Q: The target is pyruvate ferredoxin oxidoreductase from a Bacillota bacterium, possibly just one domain of it: MNVCFAGLGGQGVITASDILADIAFQHGCDVKKAEVHGMSQRGGFVASEVRFGETVMSPMIPDGEVDYLVVMAPDQAAVMAERLKPDGILINIADLDLTALPNKKAANVAILGALSRHLPFSTEEWFAALKRRFPAHLYAVNQEAFCIGKGGRTCDRIME

The starting minibinder is: DDDEFEEIKEFIEKEIENAKGDYVELEIVLTKSAEEEEELIKLIILFASKLIKKNKKPKRIRLRVTLSDGGVMVFDFYRKN

Predicted starting complex, target first:
């Protein structure tokens, strides 16, 4: 499984990709990551590639082999499009309805919610990873953001 | 070329051997031209991938590689139990 996160510094690209790598690792997958930073980390292009599965030989994803391209800066979709498999899936932050988001800084967690629909990890595993990454006072905000991005229903059943 | 790669290999081996925790982060500054950097990075990646599988510690190795143009690539290798 090959997932590429792309955006700009300050959008939480690295945080989102680290959470995915953590979940995959805790789930028992072989995991590797590659990050690319421009000259300026906070104002420049950032990409983070996460590979996971039974066996992963390299942290770098070959062009045209990305399964899921997660774009956190909408204009990056066209720049990164050649990275996708022919049947690969683009998850663009511009396509998410984030109007209900409690904090705009949780947009990276919301897009993980959208991504989670395509991955074999339970909502419980995602919530555990969020708890490992963020302080306790952000738990409810991040859980809500994740559910907004995912579409809500699976989260409601788990809370029951 | 081979001499820079051999120096990087020795550095990585020593730092992994001396690691005291589950996580180690290493900084590597490349001196090669952009043309040679791609191949050197591939060799470093392959070596690190093999090394993490052979060791009981650390569980995670992060390589921060500064390129000749000042760009940075970061590679994370997790050890499967």
């Amino acid at each position: 499984m090959n997932v590429c996160f792309a955006g700009l510094g300050g959008q939480g690209v690295i945080t989102a990709s680290d959470i995915l790598a953590d979940i995959a690792f805790q789930h028992g997958c072989d995991v590797k990551k590659a990050e690319v930073h421009g000259m300026s980390q906070r104002g420049g292009f950032v990409a983070s590639e996460v590979r996971f599965g039974e066996t992963v030989m390299s942290p770098m994803i070959p062009d045209g082999e990305v399964d899921y391209l997660v774009v956190m800066a909408p204009d990056q979709a066209a720049v990164m499009a050649e990275r996708l498999k022919p049947d690969g899936i683009l998850i663009n932050i511009a396509d998410l309805d984030l109007t209900a988001l409690p904090n705009k800084k949780a947009a990276n967690v919301a897009i993980l919610g959208a991504l989670s629909r395509h991955l074999p990890f339970s909502t419980e595993e995602w919530f555990a990873a969020l708890k490992r990454r963020f302080p306790a006072h952000l738990y409810a905000v991040n859980q809500e953001a994740f559910c907004i991005g995912k579409g809500g229903r699976t989260c409601d059943r788990i809370m029951e | 070329d081979d001499d820079e790669f051999e120096e990087i290999k020795e550095f990585i081996e020593k730092e992994i051997e001396n690691a005291k925790g589950d996580y180690v982060e290493l900084e590597i500054v490349l001196t090669k031209s952009a043309e040679e950097e791609e191949e050197l990075i591939k060799l470093i990646i392959l070596f690190a991938s093999k090394l993490i599988k052979k060791n009981k510690k650390p569980k995670r190795i992060r390589l921060r590689v500064t390129l000749s143009d000042g760009g940075v690539m970061v590679f994370d290798f997790y050890r499967k139990n």

A: Every structure and change in binding described here is a prediction, not a measurement.

Q: True or false: compared with the starting design, V72I+K80H changes predicted binding very little.

A: False; predicted binding improves, and this becomes the parent sequence. In a binder loop, K80 lies against target D30 and hydrogen-bonds to the backbone of target E54. H80 instead rests on target F25 and G28 and hydrogen-bonds to the backbone of C29. On binder strand 3, I72 keeps valine's packing and backbone hydrogen bond with target H37, while binder Y78 loses its contact with target A21 and its backbone bond to V31. The histidine ring meeting an aromatic surface plausibly explains the gain, but this trial does not separate the substitutions.

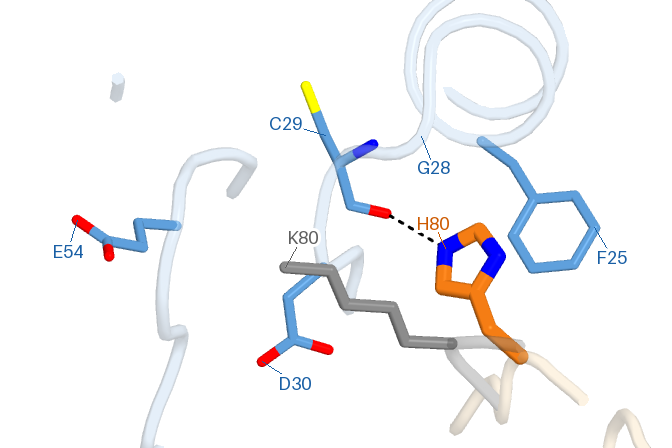
K80H with target F25, G28, C29, D30 and E54, showing the old side chain in gray, the new one in orange and target residues in blue. Each close-up shows one of several predicted models, with close polar atoms joined by dashes; the text follows the consensus of the predictions, so the two can differ.

Q: Does D69Y+F75L weaken or strengthen the binder's modelled grip?

A: It weakens the modelled grip greatly, so the parent sequence stays. Binder F75, on strand 3, sits against target A34, P59 and M60, whereas binder loop residue D69 only grazes target M39. The variant cannot be placed reliably, so its contacts are unknown. Leucine may fill that hydrophobic patch less well than phenylalanine, though the bulky new tyrosine could also be responsible.

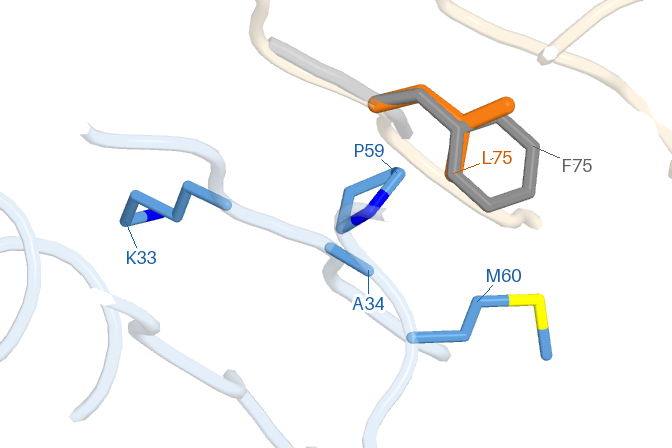
F75L with target K33, A34, P59 and M60.

Q: Does the H80V variant retain less predicted affinity than the parent sequence?

A: Yes, it is predicted to retain less, and H80 stays. No dependable bound arrangement emerges for this variant. A short, branched valine probably cannot reproduce the way histidine fits against target F25 and G28, and its side chain cannot hydrogen-bond to the backbone of target C29.

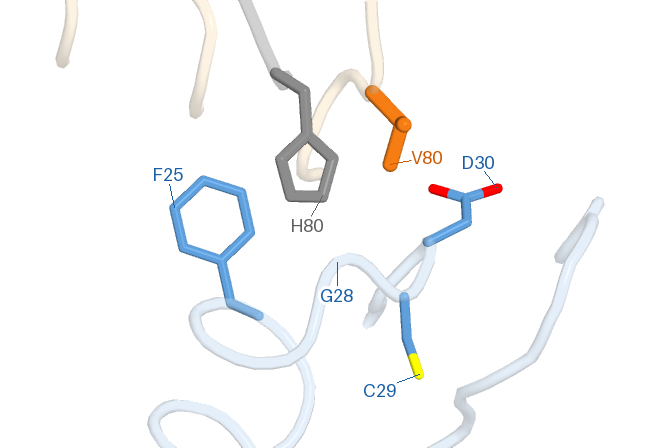
H80V with target F25, G28, C29 and D30.

Q: If the I45V variant were made, would it lose grip on the target?

A: No, its grip is expected to tighten, and I45V joins the parent sequence. On binder helix 2, I45 touches target P59 and M60, while V45 touches only P59 in this model. Binder R62 also loses its salt bridge to target E35, and binder M73 its contact with target M60. These losses do not explain the gain, although the smaller side chain might let the helix settle more comfortably.

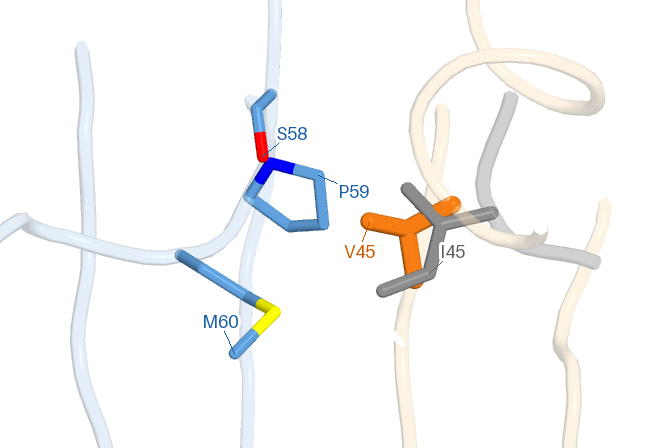
I45V with target S58, P59 and M60.

Q: Rate V74I+D76T as positive, negative or null for predicted affinity.

A: Positive, most likely, and both are carried forward. They lie on binder strand 3, where I74 preserves valine's packing and backbone hydrogen bond with target E35. T76 keeps the backbone bond to target K33 but removes aspartate's negative charge from beside E35. Binder Y78 also regains its backbone bond to target V31. Relief of charge repulsion is a reasonable explanation, and both new residues suit a strand, but neither can be credited alone.

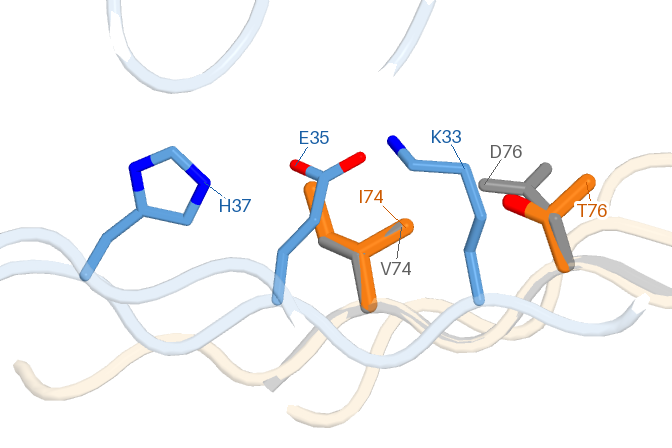
V74I+D76T with target K33, E35 and H37.

Q: True or false: compared with the parent sequence, V29K changes computed binding very little.

A: True, and it is not adopted. Position 29 is on binder strand 1, where neither valine nor lysine makes a lasting contact with the target, so the added charge has no evident partner there.

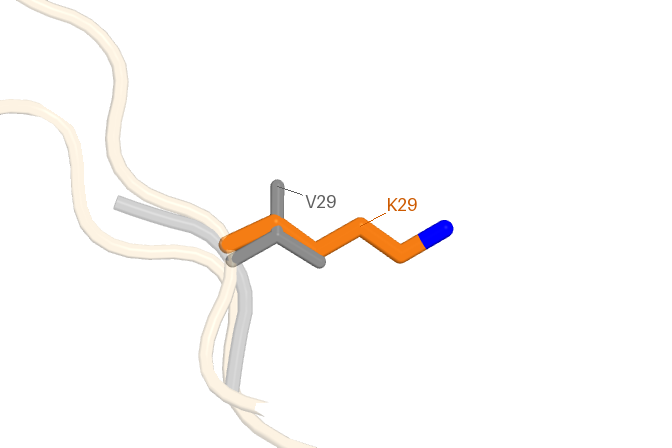
V29K, with no target residue near enough to draw.

Q: Does V65F weaken or strengthen the predicted grip?

A: Neither; it is essentially unchanged, and V65 stays. This position on binder strand 2 has no consistent target contact before or after. A larger hydrophobic side chain seems to offer nothing when it does not reach the target.

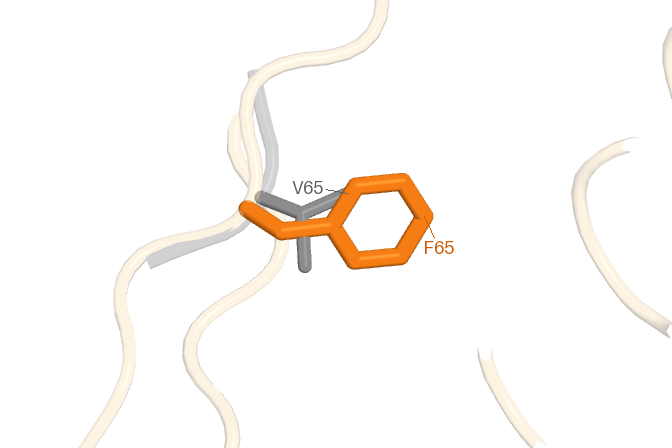
V65F, with no target residue within drawing range.

Q: Does the F77W variant retain less predicted affinity than the parent sequence?

A: No, it is predicted to hold more, and W77 is kept. On binder strand 3, both rings lie against target K32 and P59. Tryptophan's broader ring may cover the proline and the hydrocarbon part of the lysine more fully. The gain comes even though binder S49 loses a hydrogen bond to the backbone of target M57.

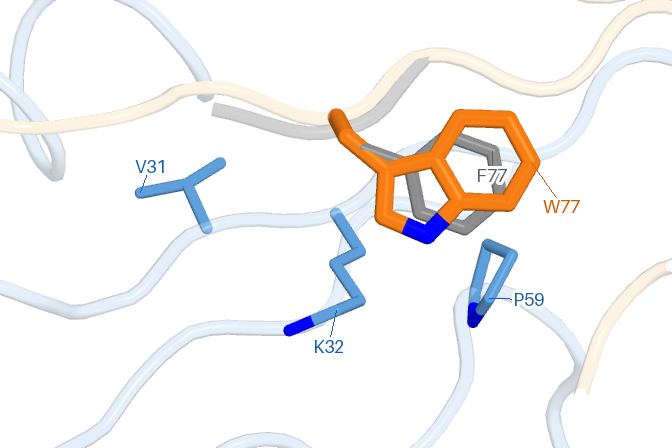
F77W with target V31, K32 and P59.

Q: If the K42R+H80F variant were made, would it lose grip?

A: Yes, its grip is predicted to loosen, and neither substitution is kept. On binder helix 2, K42 rests against target M60, which R42 only brushes. Binder F80 still meets target F25 but lacks histidine's contact with G28 and its hydrogen bond to the C29 backbone. Both positions give something up, so either could account for the decline.

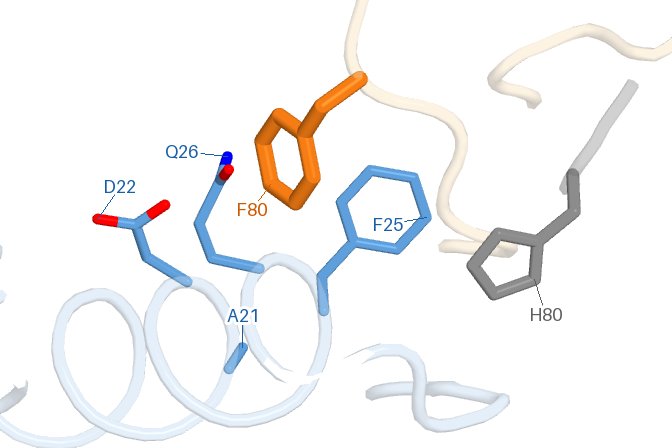
H80F, with the old binder laid onto the new pose, beside target A21, D22, F25 and Q26.

Q: Rate Y78I+R79K as positive, negative or null for computed affinity.

A: Negative, most likely, so the parent sequence stands. Y78 on binder strand 3 spans target A21, F25 and V31. Isoleucine keeps F25 and V31, including the backbone bond to V31, but no longer reaches A21. Binder loop position 79 only skims the target with either side chain. Binder S49 and K53 gain contacts with target M57, evidently without compensating. Losing the aromatic ring's reach is the likelier cause, though it is not isolated.

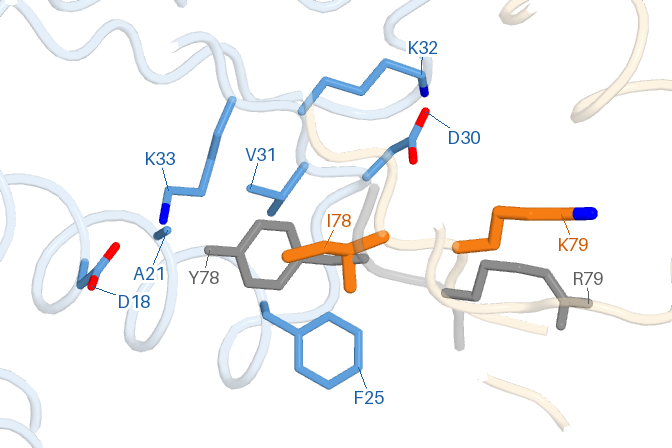
Y78I+R79K with target D18, A21, F25, D30, V31, K32 and K33.

Q: True or false: E39K changes predicted binding very little relative to the parent sequence.

A: True, and binder E39 remains. Neither glutamate nor lysine at this position on helix 2 engages the target steadily, which probably explains why even a charge reversal makes so little difference.

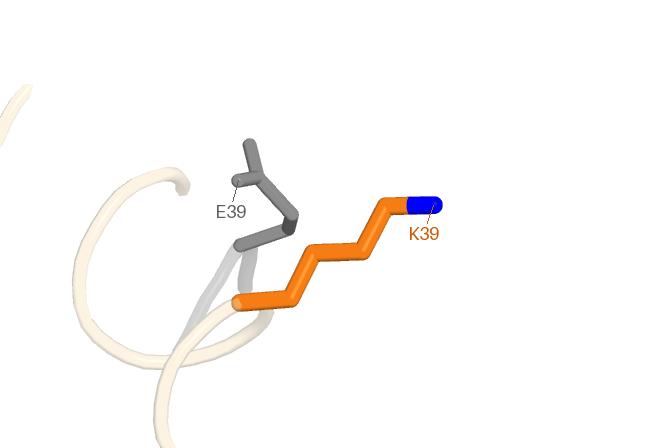
E39K, with no target residue close enough to show.

Q: Does D69E weaken or strengthen the modelled grip?

A: Neither; it stays about the same, and D69 is retained. In this binder loop, aspartate only brushes target M39 and S40, and glutamate only M39. The longer side chain carries the same charge and finds no firm contact.

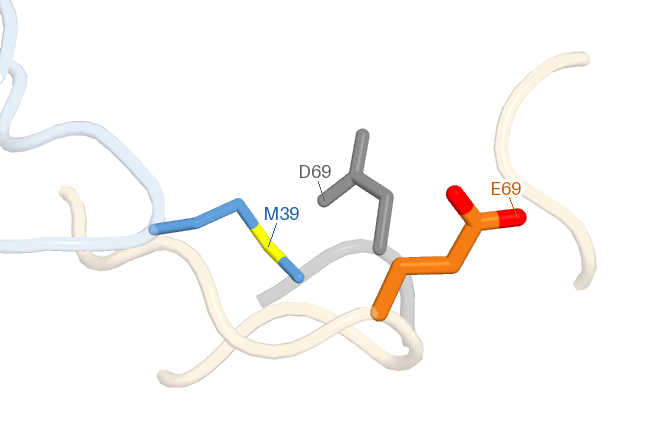
D69E with target M39.

Q: Does the A34P+W77F variant retain less predicted affinity than the parent sequence?

A: Yes, it is predicted to retain less, and it is set aside. Binder position 34, on helix 2, makes no steady target contact either way. Binder F77 still meets target K32 and P59, and binder S49 recovers its bond to the target M57 backbone. The smaller ring may cover less surface, or proline may disturb the helix; the contacts do not decide between them.

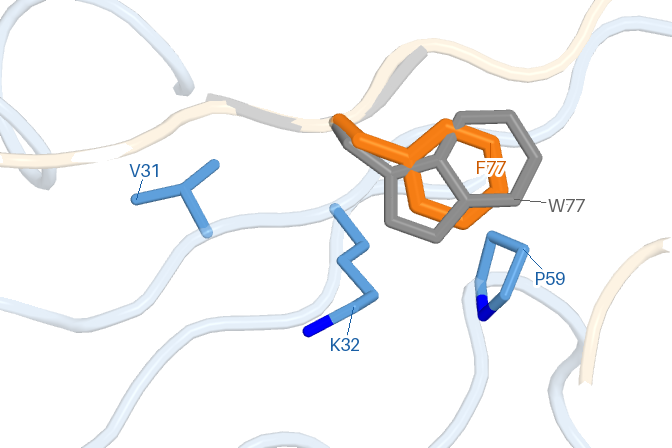
W77F with target V31, K32 and P59.

Q: If the G71I+W77F variant were made, would it lose grip?

A: No, its predicted grip stays about the same, and the parent sequence is unchanged. On binder strand 3, G71 lightly touches target H37 and M39, while I71 skims V36, H37 and G38. Binder F77 again keeps target K32 and P59, with binder S49 regaining its bond to target M57. Since tryptophan is favored when changed alone, I71 may offset its removal, but such faint contacts leave that uncertain.

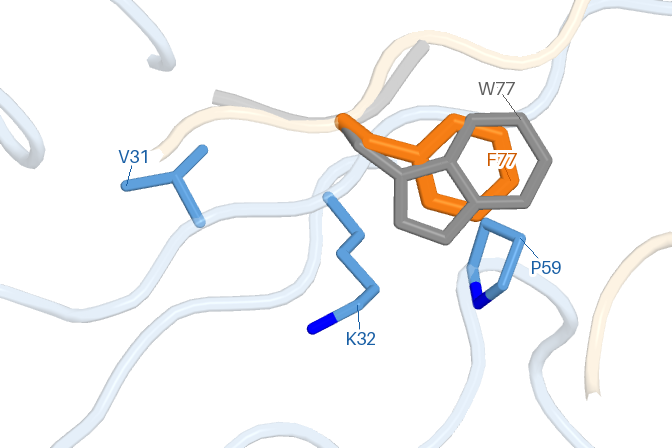
W77F beside target V31, K32 and P59.

Q: Rate M73R+R79K as positive, negative or null for predicted affinity.

A: Positive, most likely, and both enter the parent sequence. On binder strand 3, R73 lies against target V36 as methionine does, and binder K79, like arginine before it, only grazes target F25. The contacts therefore give no clear reason. Arginine's long stem may preserve packing while its charge complements nearby target E35, but no salt bridge is modelled, and neither substitution is tested alone.

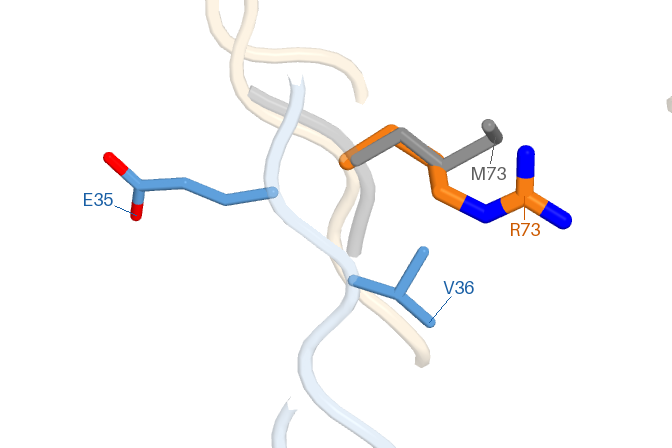
M73R with target E35 and V36.

Q: True or false: compared with the parent sequence, H80F changes computed binding very little.

A: False; computed binding deteriorates, and H80 stays. Binder F80 lies against target F25, G28 and C29 but cannot make histidine's hydrogen bond to the C29 backbone. Valine also lacks that ability and also fares worse, suggesting that hydrophobic contact alone is insufficient here.

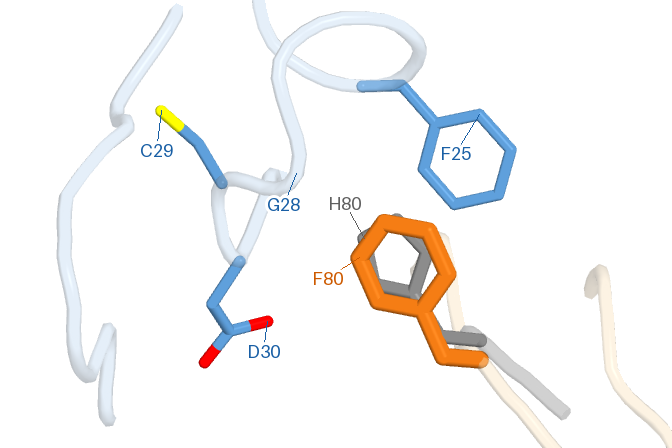
H80F with target F25, G28, C29 and D30.

Q: Which design is best overall?

A: The one carrying I45V+V72I+M73R+V74I+D76T+F77W+R79K+K80H, which is predicted to bind far better than the start and has a confidently modelled interface: DDDEFEEIKEFIEKEIENAKGDYVELEIVLTKSAEEEEELIKLIVLFASKLIKKNKKPKRIRLRVTLSDGGIRIFTWYKHN

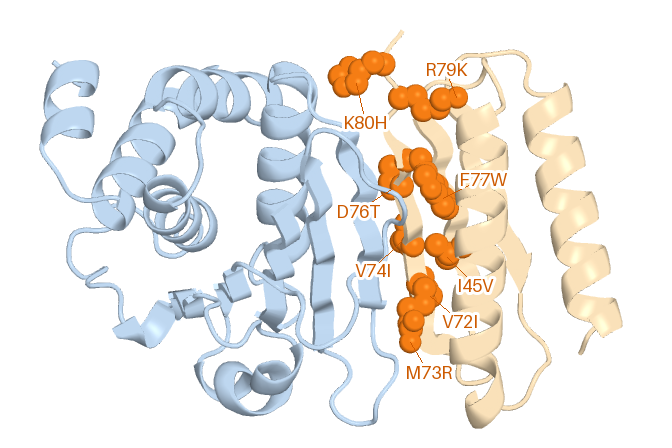
The whole final complex, with the target in pale blue, the binder in pale orange and side chains that differ from the start as orange spheres.

Q: What does this target want from a binder?

A: The predictions favor a strand that pairs with the target's own, with binder I72, I74, T76 and Y78 making backbone hydrogen bonds to target H37, E35, K33 and V31, respectively. Branched, strand-forming side chains suit the first three, and a neutral residue at 76 avoids placing a negative charge beside target E35.

They also favor aromatic rings along that strand: binder F75 on target A34, P59 and M60, binder W77 on target K32 and P59, and binder Y78 across target A21, F25, V31 and K33. Binder R73 lays a long side chain on target V36. From helix 2, a compact V45 meets target P59 and M60 in the final model, and binder K42 adds contact with M60. At binder position 80, histidine supplies both a ring for target F25 and a hydrogen bond to the C29 backbone.

The predictions argue against valine or phenylalanine at 80 and, less certainly because those trials pair substitutions, against replacing the rings at 75 and 78 with aliphatic side chains. The substitutions tried alone at binder positions 29, 39, 65 and 69, which have little or no target contact, bring no predicted gain.